The starting design is a 116-residue nanobody that sits against a helix and neighbouring strands of its target, a nuclear transport factor 2 family protein from Aurantimicrobium. All structures and binding outcomes here are computed, not measured.

Target: MTDAGIQTLLDDYFELMHSQDMSLFDKVFHKDSNLYSSENDEIVIRPRDFYREQMEARTSPQDLGNVRRDKVLLVDQISPEVALAKVQLEMFGGVMQDYLSLLRVDGSWFVISKLYKQVGKSE

Starting binder: EVQLVESGGGLVQPGRSLTLSCAASGFTVGDATMGWYRQAPGKQRELVAAIIKTLLYYADSVKGRFTISRDNAKNSIYLQMNSLRPEDTALYYCAAELRPEGPDYWGQGTQVTVSS

Backbone model:
Amino acid sequence: MTDAGIQTLLDDYFELMHSQDMSLFDKVFHKDSNLYSSENDEIVIRPRDFYREQMEARTSPQDLGNVRRDKVLLVDQISPEVALAKVQLEMFGGVMQDYLSLLRVDGSWFVISKLYKQVGKSE
Amino acid sequence: EVQLVESGGGLVQPGRSLTLSCAASGFTVGDATMGWYRQAPGKQRELVAAIIKTLLYYADSVKGRFTISRDNAKNSIYLQMNSLRPEDTALYYCAAELRPEGPDYWGQGTQVTVSS
Repeated sequence: MTDAGIQTLLDDYFELMHSQDMSLFDKVFHKDSNLYSSENDEIVIRPRDFYREQMEARTSPQDLGNVRRDKVLLVDQISPEVALAKVQLEMFGGVMQDYLSLLRVDGSWFVISKLYKQVGKSE
Repeated sequence: EVQLVESGGGLVQPGRSLTLSCAASGFTVGDATMGWYRQAPGKQRELVAAIIKTLLYYADSVKGRFTISRDNAKNSIYLQMNSLRPEDTALYYCAAELRPEGPDYWGQGTQVTVSS
């Protein structure tokens, strides 16, 4: 049985990614969160505040008419305050898979780390 | 083919100014998230400044000293670096994100050295 708080967080994450309703951003991403990628065998860290500005500036997948197909592939909760989610979504012509590291802080669940990869193209 | 070519690096004294340039080809800079990153020896590559449509982003360490700009006619971005400090010494990279959360493209970097 998935923690109801984790389900709420993932629903908010999917809504944020699709509609870019920015009132959800601070509920989803903890202020100390980062996105991480590996580029030419080097780590690249994108701070939460940069990602927030980037998302605010772009046209949303919803406004572009992108197909919305959100899936939770895995939730692995190892304690009342620590979990991992693997999710899949479609945006900007791509099928994306994300590894989301989750922490419960002050009674609420947040994404603290996002790793992502495009794994396919939208039909 | 996407290419990014940085130029304008060099050795400068503390307190002086330098302008970096990044010429892009294979895409239109106005359609992308464009940014400057830097990497000092033994350090992680860090975001310095970015331009996102009309929005500008700066790392706290450079606010008030550095200015990013874009020239769509030359398909280029620039980093004006004022009041340079020894801690600004790094290899500076131009980066492009052509599609949100898509692959990033990088130049080879231009060295900036701030020393007496």

Numbering is sequential along each chain. The binder's CDR2 loop lies along the target helix carrying F50, Q54 and A57, and its framework covers target I43 and V44. In CDR3, binder E101 reaches target Y51, R58 and K114, while binder D104 pairs with target R46.

## E101D

Is E101D favourable or unfavourable for binding? It is predicted to be unfavourable, so the starting design stays. Aspartate keeps the hydrogen bond to target Y51 and the salt bridge to target K114, but loses the bridge to target R58. Being one carbon shorter, it probably cannot span both charges.

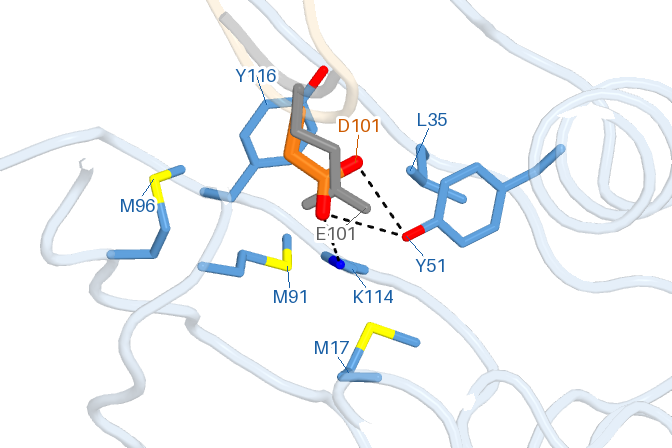
E101D near target Y51, M91, K114 and Y116, with the old side chain gray, the new one orange and target residues blue. Here and below, any dashes link polar atoms that lie close in one sampled model; the text follows the consensus of the predictions, so the two can differ.

## L55N, P100L and D104L

Might this triple variant bind more poorly? Yes, poorer binding is expected. The binder shifts, and none of the new residues holds a steady contact. Gone are binder L55's packing against target A57, P100's against target R58 and F92, and D104's salt bridge to target R46. No single change can be blamed.

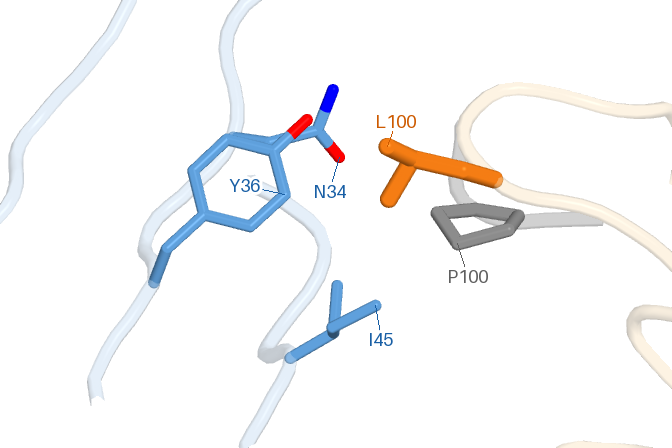
P100L near target N34, Y36 and I45, with the old binder laid onto the new pose.

## E101Q

Does the E101Q variant outperform the starting design? No, it is predicted to do far worse. Glutamine has glutamate's size but lacks the charge that pairs with target R58 and K114. That may matter here, although the variant cannot be placed reliably enough to tell.

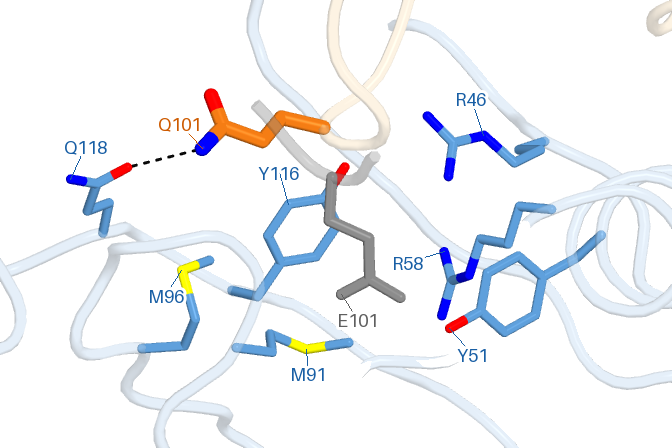
E101Q near target R46, Y51, R58 and Y116.

## L55M

Is the binder improved by L55M? In the prediction it is, and the change is carried forward. Leucine rests against target A57, whereas flexible methionine only grazes target E53 and A57. Elsewhere, binder T33 gains a hydrogen bond to target Q54 and binder D104 meets target E39, while binder Q44 leaves target I43. The benefit may be indirect, since methionine's own contacts do not explain it.

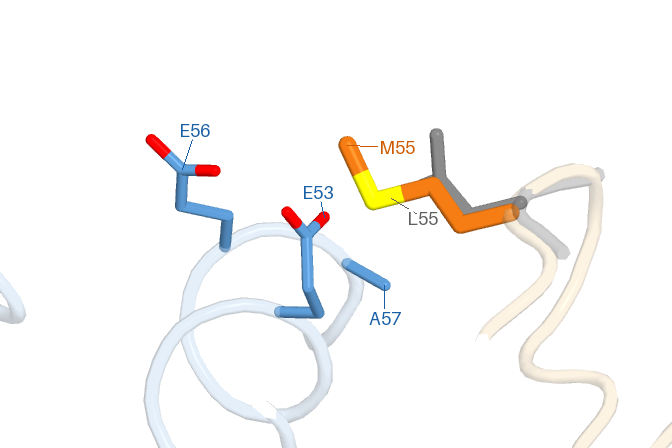
L55M beside target E53, E56 and A57.

## E101Q with M55 present

What is the net effect of E101Q on the best design so far? A large predicted loss in binding. Glutamine lies against target M96, giving up both salt bridges, the hydrogen bond to target Y51 and the packing with target M91 and Y116. In this setting, charge seems to help hold the side chain in place.

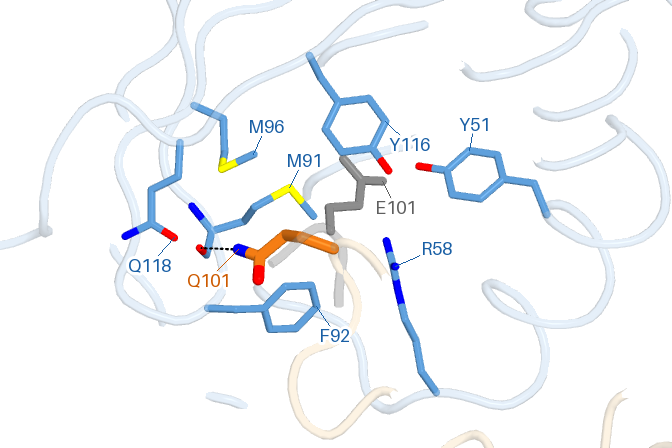
E101Q among target Y51, R58, M96 and Y116.

## T33L

Does T33L help or hinder binding? It is predicted to hinder it. Leucine keeps contact with target F50 and touches target Q54, but has no hydroxyl to preserve threonine's hydrogen bond to the latter. Binder I52 also loses contact with target Q54. Extra hydrocarbon apparently does not compensate.

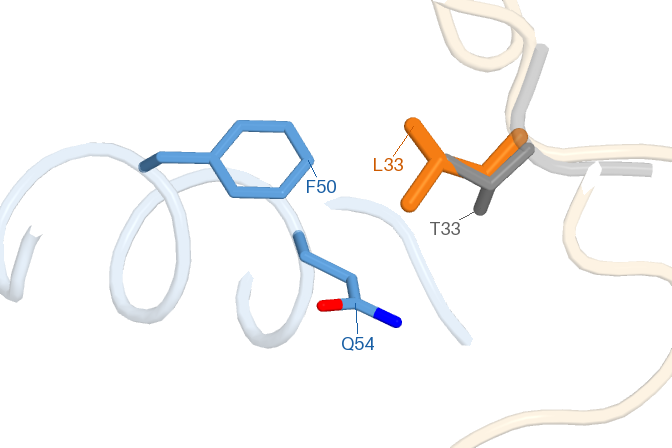
T33L beside target F50 and Q54.

## R99Y

Should we expect weaker binding from R99Y? Yes, that is the prediction. Arginine lies against target F92 and hydrogen-bonds to target Q118, while tyrosine merely brushes the latter. Binder E101 also loses its bridge to target R58. A long, flexible side chain may suit this spot better than a rigid ring.

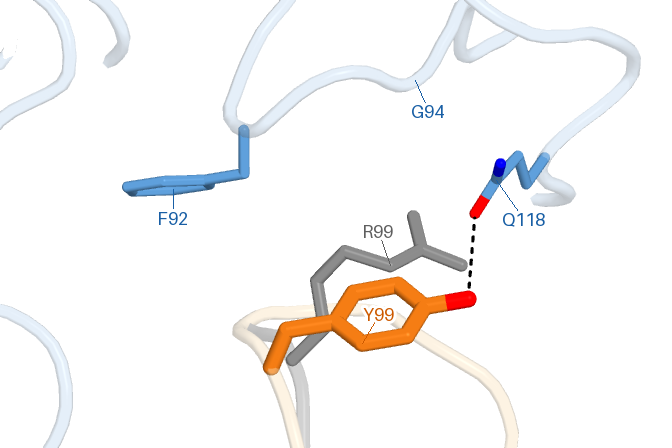
R99Y near target F92, G94 and Q118.

## E101I

Is it fair to say that E101I beats the best design so far? No, its computed binding is far worse, and no dependable pose emerges. Isoleucine's side chain can form neither salt bridges nor hydrogen bonds, so it probably leaves target Y51, R58 and K114 without their polar partner.

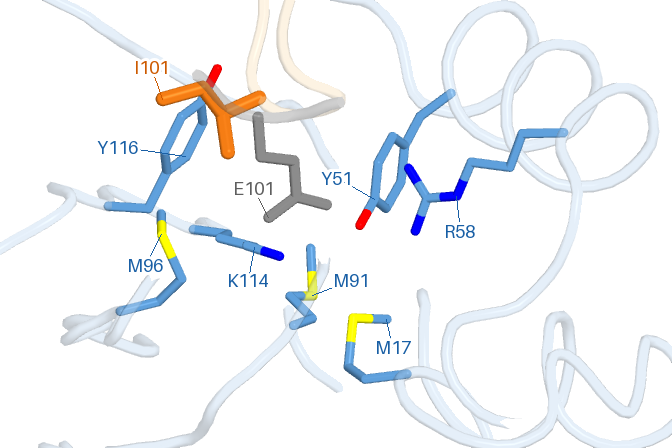
E101I laid onto the earlier design's pose, near target Y51, R58 and K114.

## I52L, E101Q and D104Y

Do these three changes improve the binder? It appears so: predicted binding strengthens, and all three join M55.

Binder L52 keeps contact with target A57 but drops isoleucine's contacts with target F50 and Q54. Binder Q101 has no salt bridges, yet now hydrogen-bonds to target Y51 and K114 and rests against target Y116. Binder Y104 trades the salt bridge to target R46 for a hydrogen bond, packs against target E39 and V44, and removes a negative charge beside that glutamate.

Relief of this repulsion may contribute, but the changes are not tested separately enough to assign credit. A charge at binder position 101 is evidently dispensable in this combination.

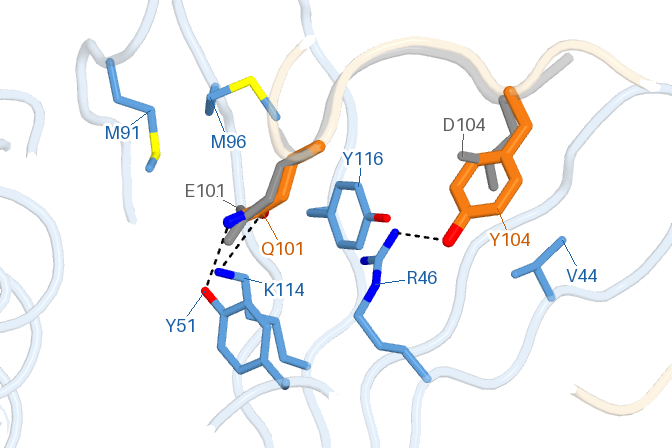
E101Q and D104Y among target V44, R46, Y51, K114 and Y116.

## L56I

What does L56I do to binding overall? Essentially nothing in the prediction, so leucine stays. Neither side chain makes lasting contact with the target, which probably explains the indifference.

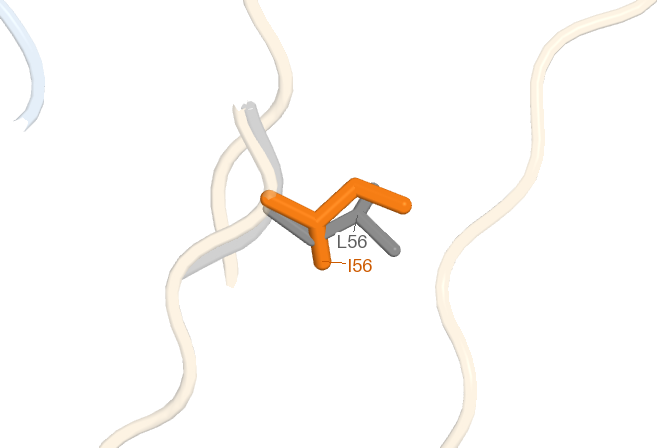
L56I, with no target residue close enough to be drawn.

## T33Y, L52W and Y104F

Is this combination favourable or unfavourable? It is predicted to be strongly unfavourable, with no reliable placement. Large rings replace binder T33 and L52 and might crowd the target helix, while phenylalanine lacks tyrosine's hydroxyl for bonding to target R46. Their separate effects are unknown.

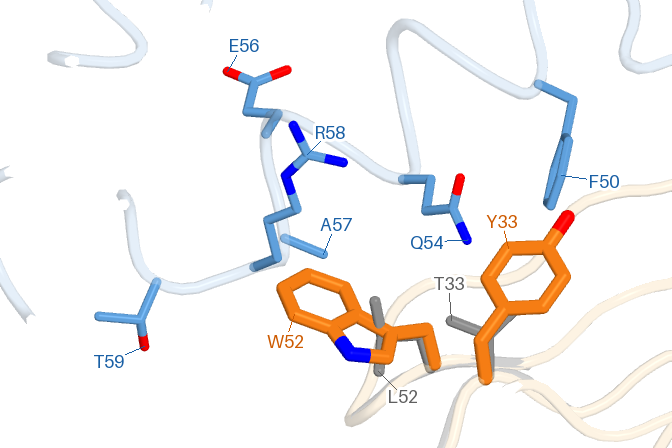
T33Y and L52W laid onto the earlier design's pose, near target F50, Q54, A57 and R58.

## L52Y, R99W and Y104F

Might this variant bind less well than the best design so far? Yes, much poorer binding is expected, and its pose is uncertain. The changes put hydrogen bonds to target Q118 and R46 at risk and add bulk beside target A57. Any of these could contribute.

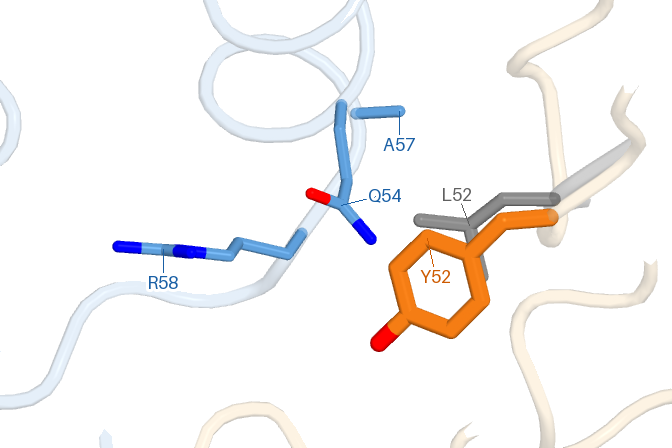
L52Y laid onto the earlier design's pose, beside target Q54, A57 and R58.

## Y57R

Does Y57R outperform the best design so far? No, it is predicted to fall far short. Binder Y57 lies against target D49 and F50. Arginine could in principle pair with that aspartate, but no trustworthy pose results, suggesting that the ring's packing matters more.

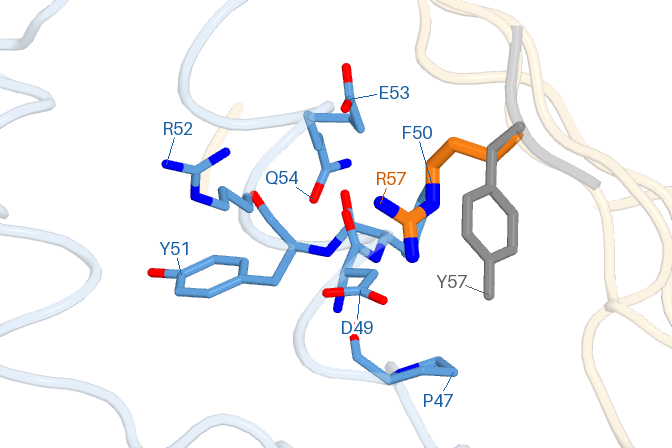
Y57R laid onto the earlier design's pose, near target D49, F50 and E53.

## L52R, Y57V and Q101P

Is the binder better with these three changes? Apparently not, as modelled binding worsens greatly. With no settled pose, the reasons are guesses: arginine puts charge beside target A57, valine offers target F50 less surface, and proline cannot reproduce glutamine's hydrogen bonds to target Y51 and K114.

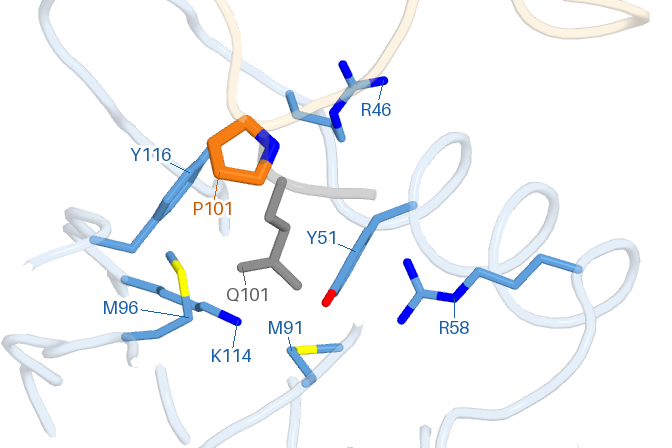
Q101P near target Y51, R58, K114 and Y116.

## G102Q

What is the net effect of G102Q? A predicted gain in binding, and the change is kept. Glycine only skims target E39. Glutamine packs against and hydrogen-bonds to target Q118, and a backbone hydrogen bond forms with target R46.

Binder R99 also gains a hydrogen bond to the backbone of target F92, and binder L47 and P103 meet target P47 and E39, respectively. These additions seem to outweigh the contacts lost between binder R45 and target E42, and between binder Y104 and target E39.

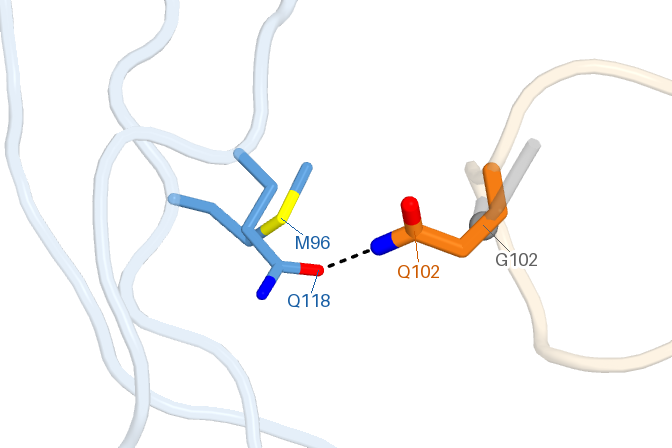
G102Q beside target M96 and Q118.

## T33V

Is T33V favourable or unfavourable for binding? Unfavourable, by prediction, so threonine stays. Valine is nearly the same shape and touches target F50 and Q54, but loses the hydrogen bond to the latter. Packing elsewhere shifts too, yet the parallel with T33L points to the missing hydroxyl.

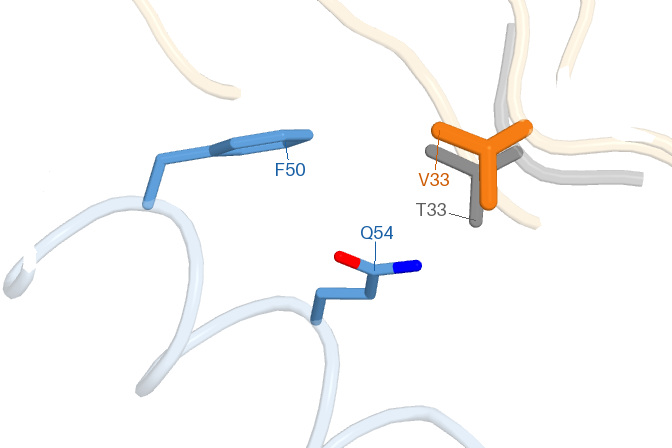
T33V beside target F50 and Q54.

## What the target wants

The best design overall carries I52L, L55M, E101Q, G102Q and D104Y. It is predicted to bind far better than the start, with a confidently modelled interface.

Final binder: EVQLVESGGGLVQPGRSLTLSCAASGFTVGDATMGWYRQAPGKQRELVAAILKTMLYYADSVKGRFTISRDNAKNSIYLQMNSLRPEDTALYYCAAELRPQQPYYWGQGTQVTVSS

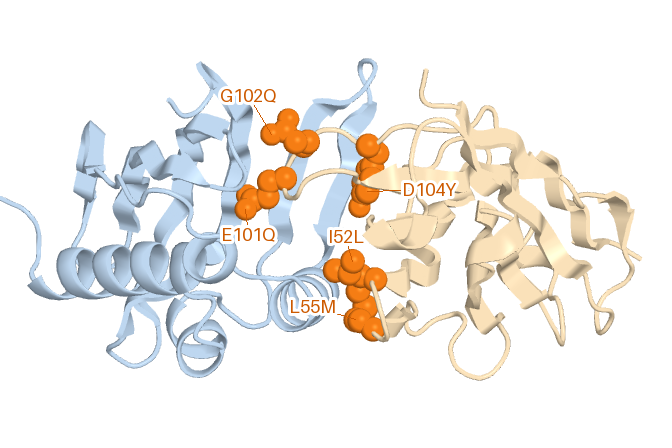
The whole final complex, with the target pale blue, the binder pale orange and side chains that differ from the start as orange spheres.

Along the target helix, the predictions favour a small hydrogen-bonding side chain at binder position 33 for target Q54, and tyrosine at binder position 57 against target D49 and F50. Methionine is favoured at binder position 55, and position 52 accommodates a medium-sized aliphatic residue.

In CDR3, they favour long polar side chains: binder R99 beside target F92, binder Q101 bonding to target Y51 and K114, and binder Q102 reaching target Q118. Binder Y104 supplies an uncharged partner for target E39, V44 and R46. Glutamine at 101 is supported only alongside I52L and D104Y; without them, glutamate is preferred.

On the binder, the predictions argue against removing the hydroxyl at 33, putting arginine at 57 or tyrosine at 99, and making 101 shorter or nonpolar. Bulky residues at 52 and phenylalanine at 104 are also suspect, though seen only in combinations.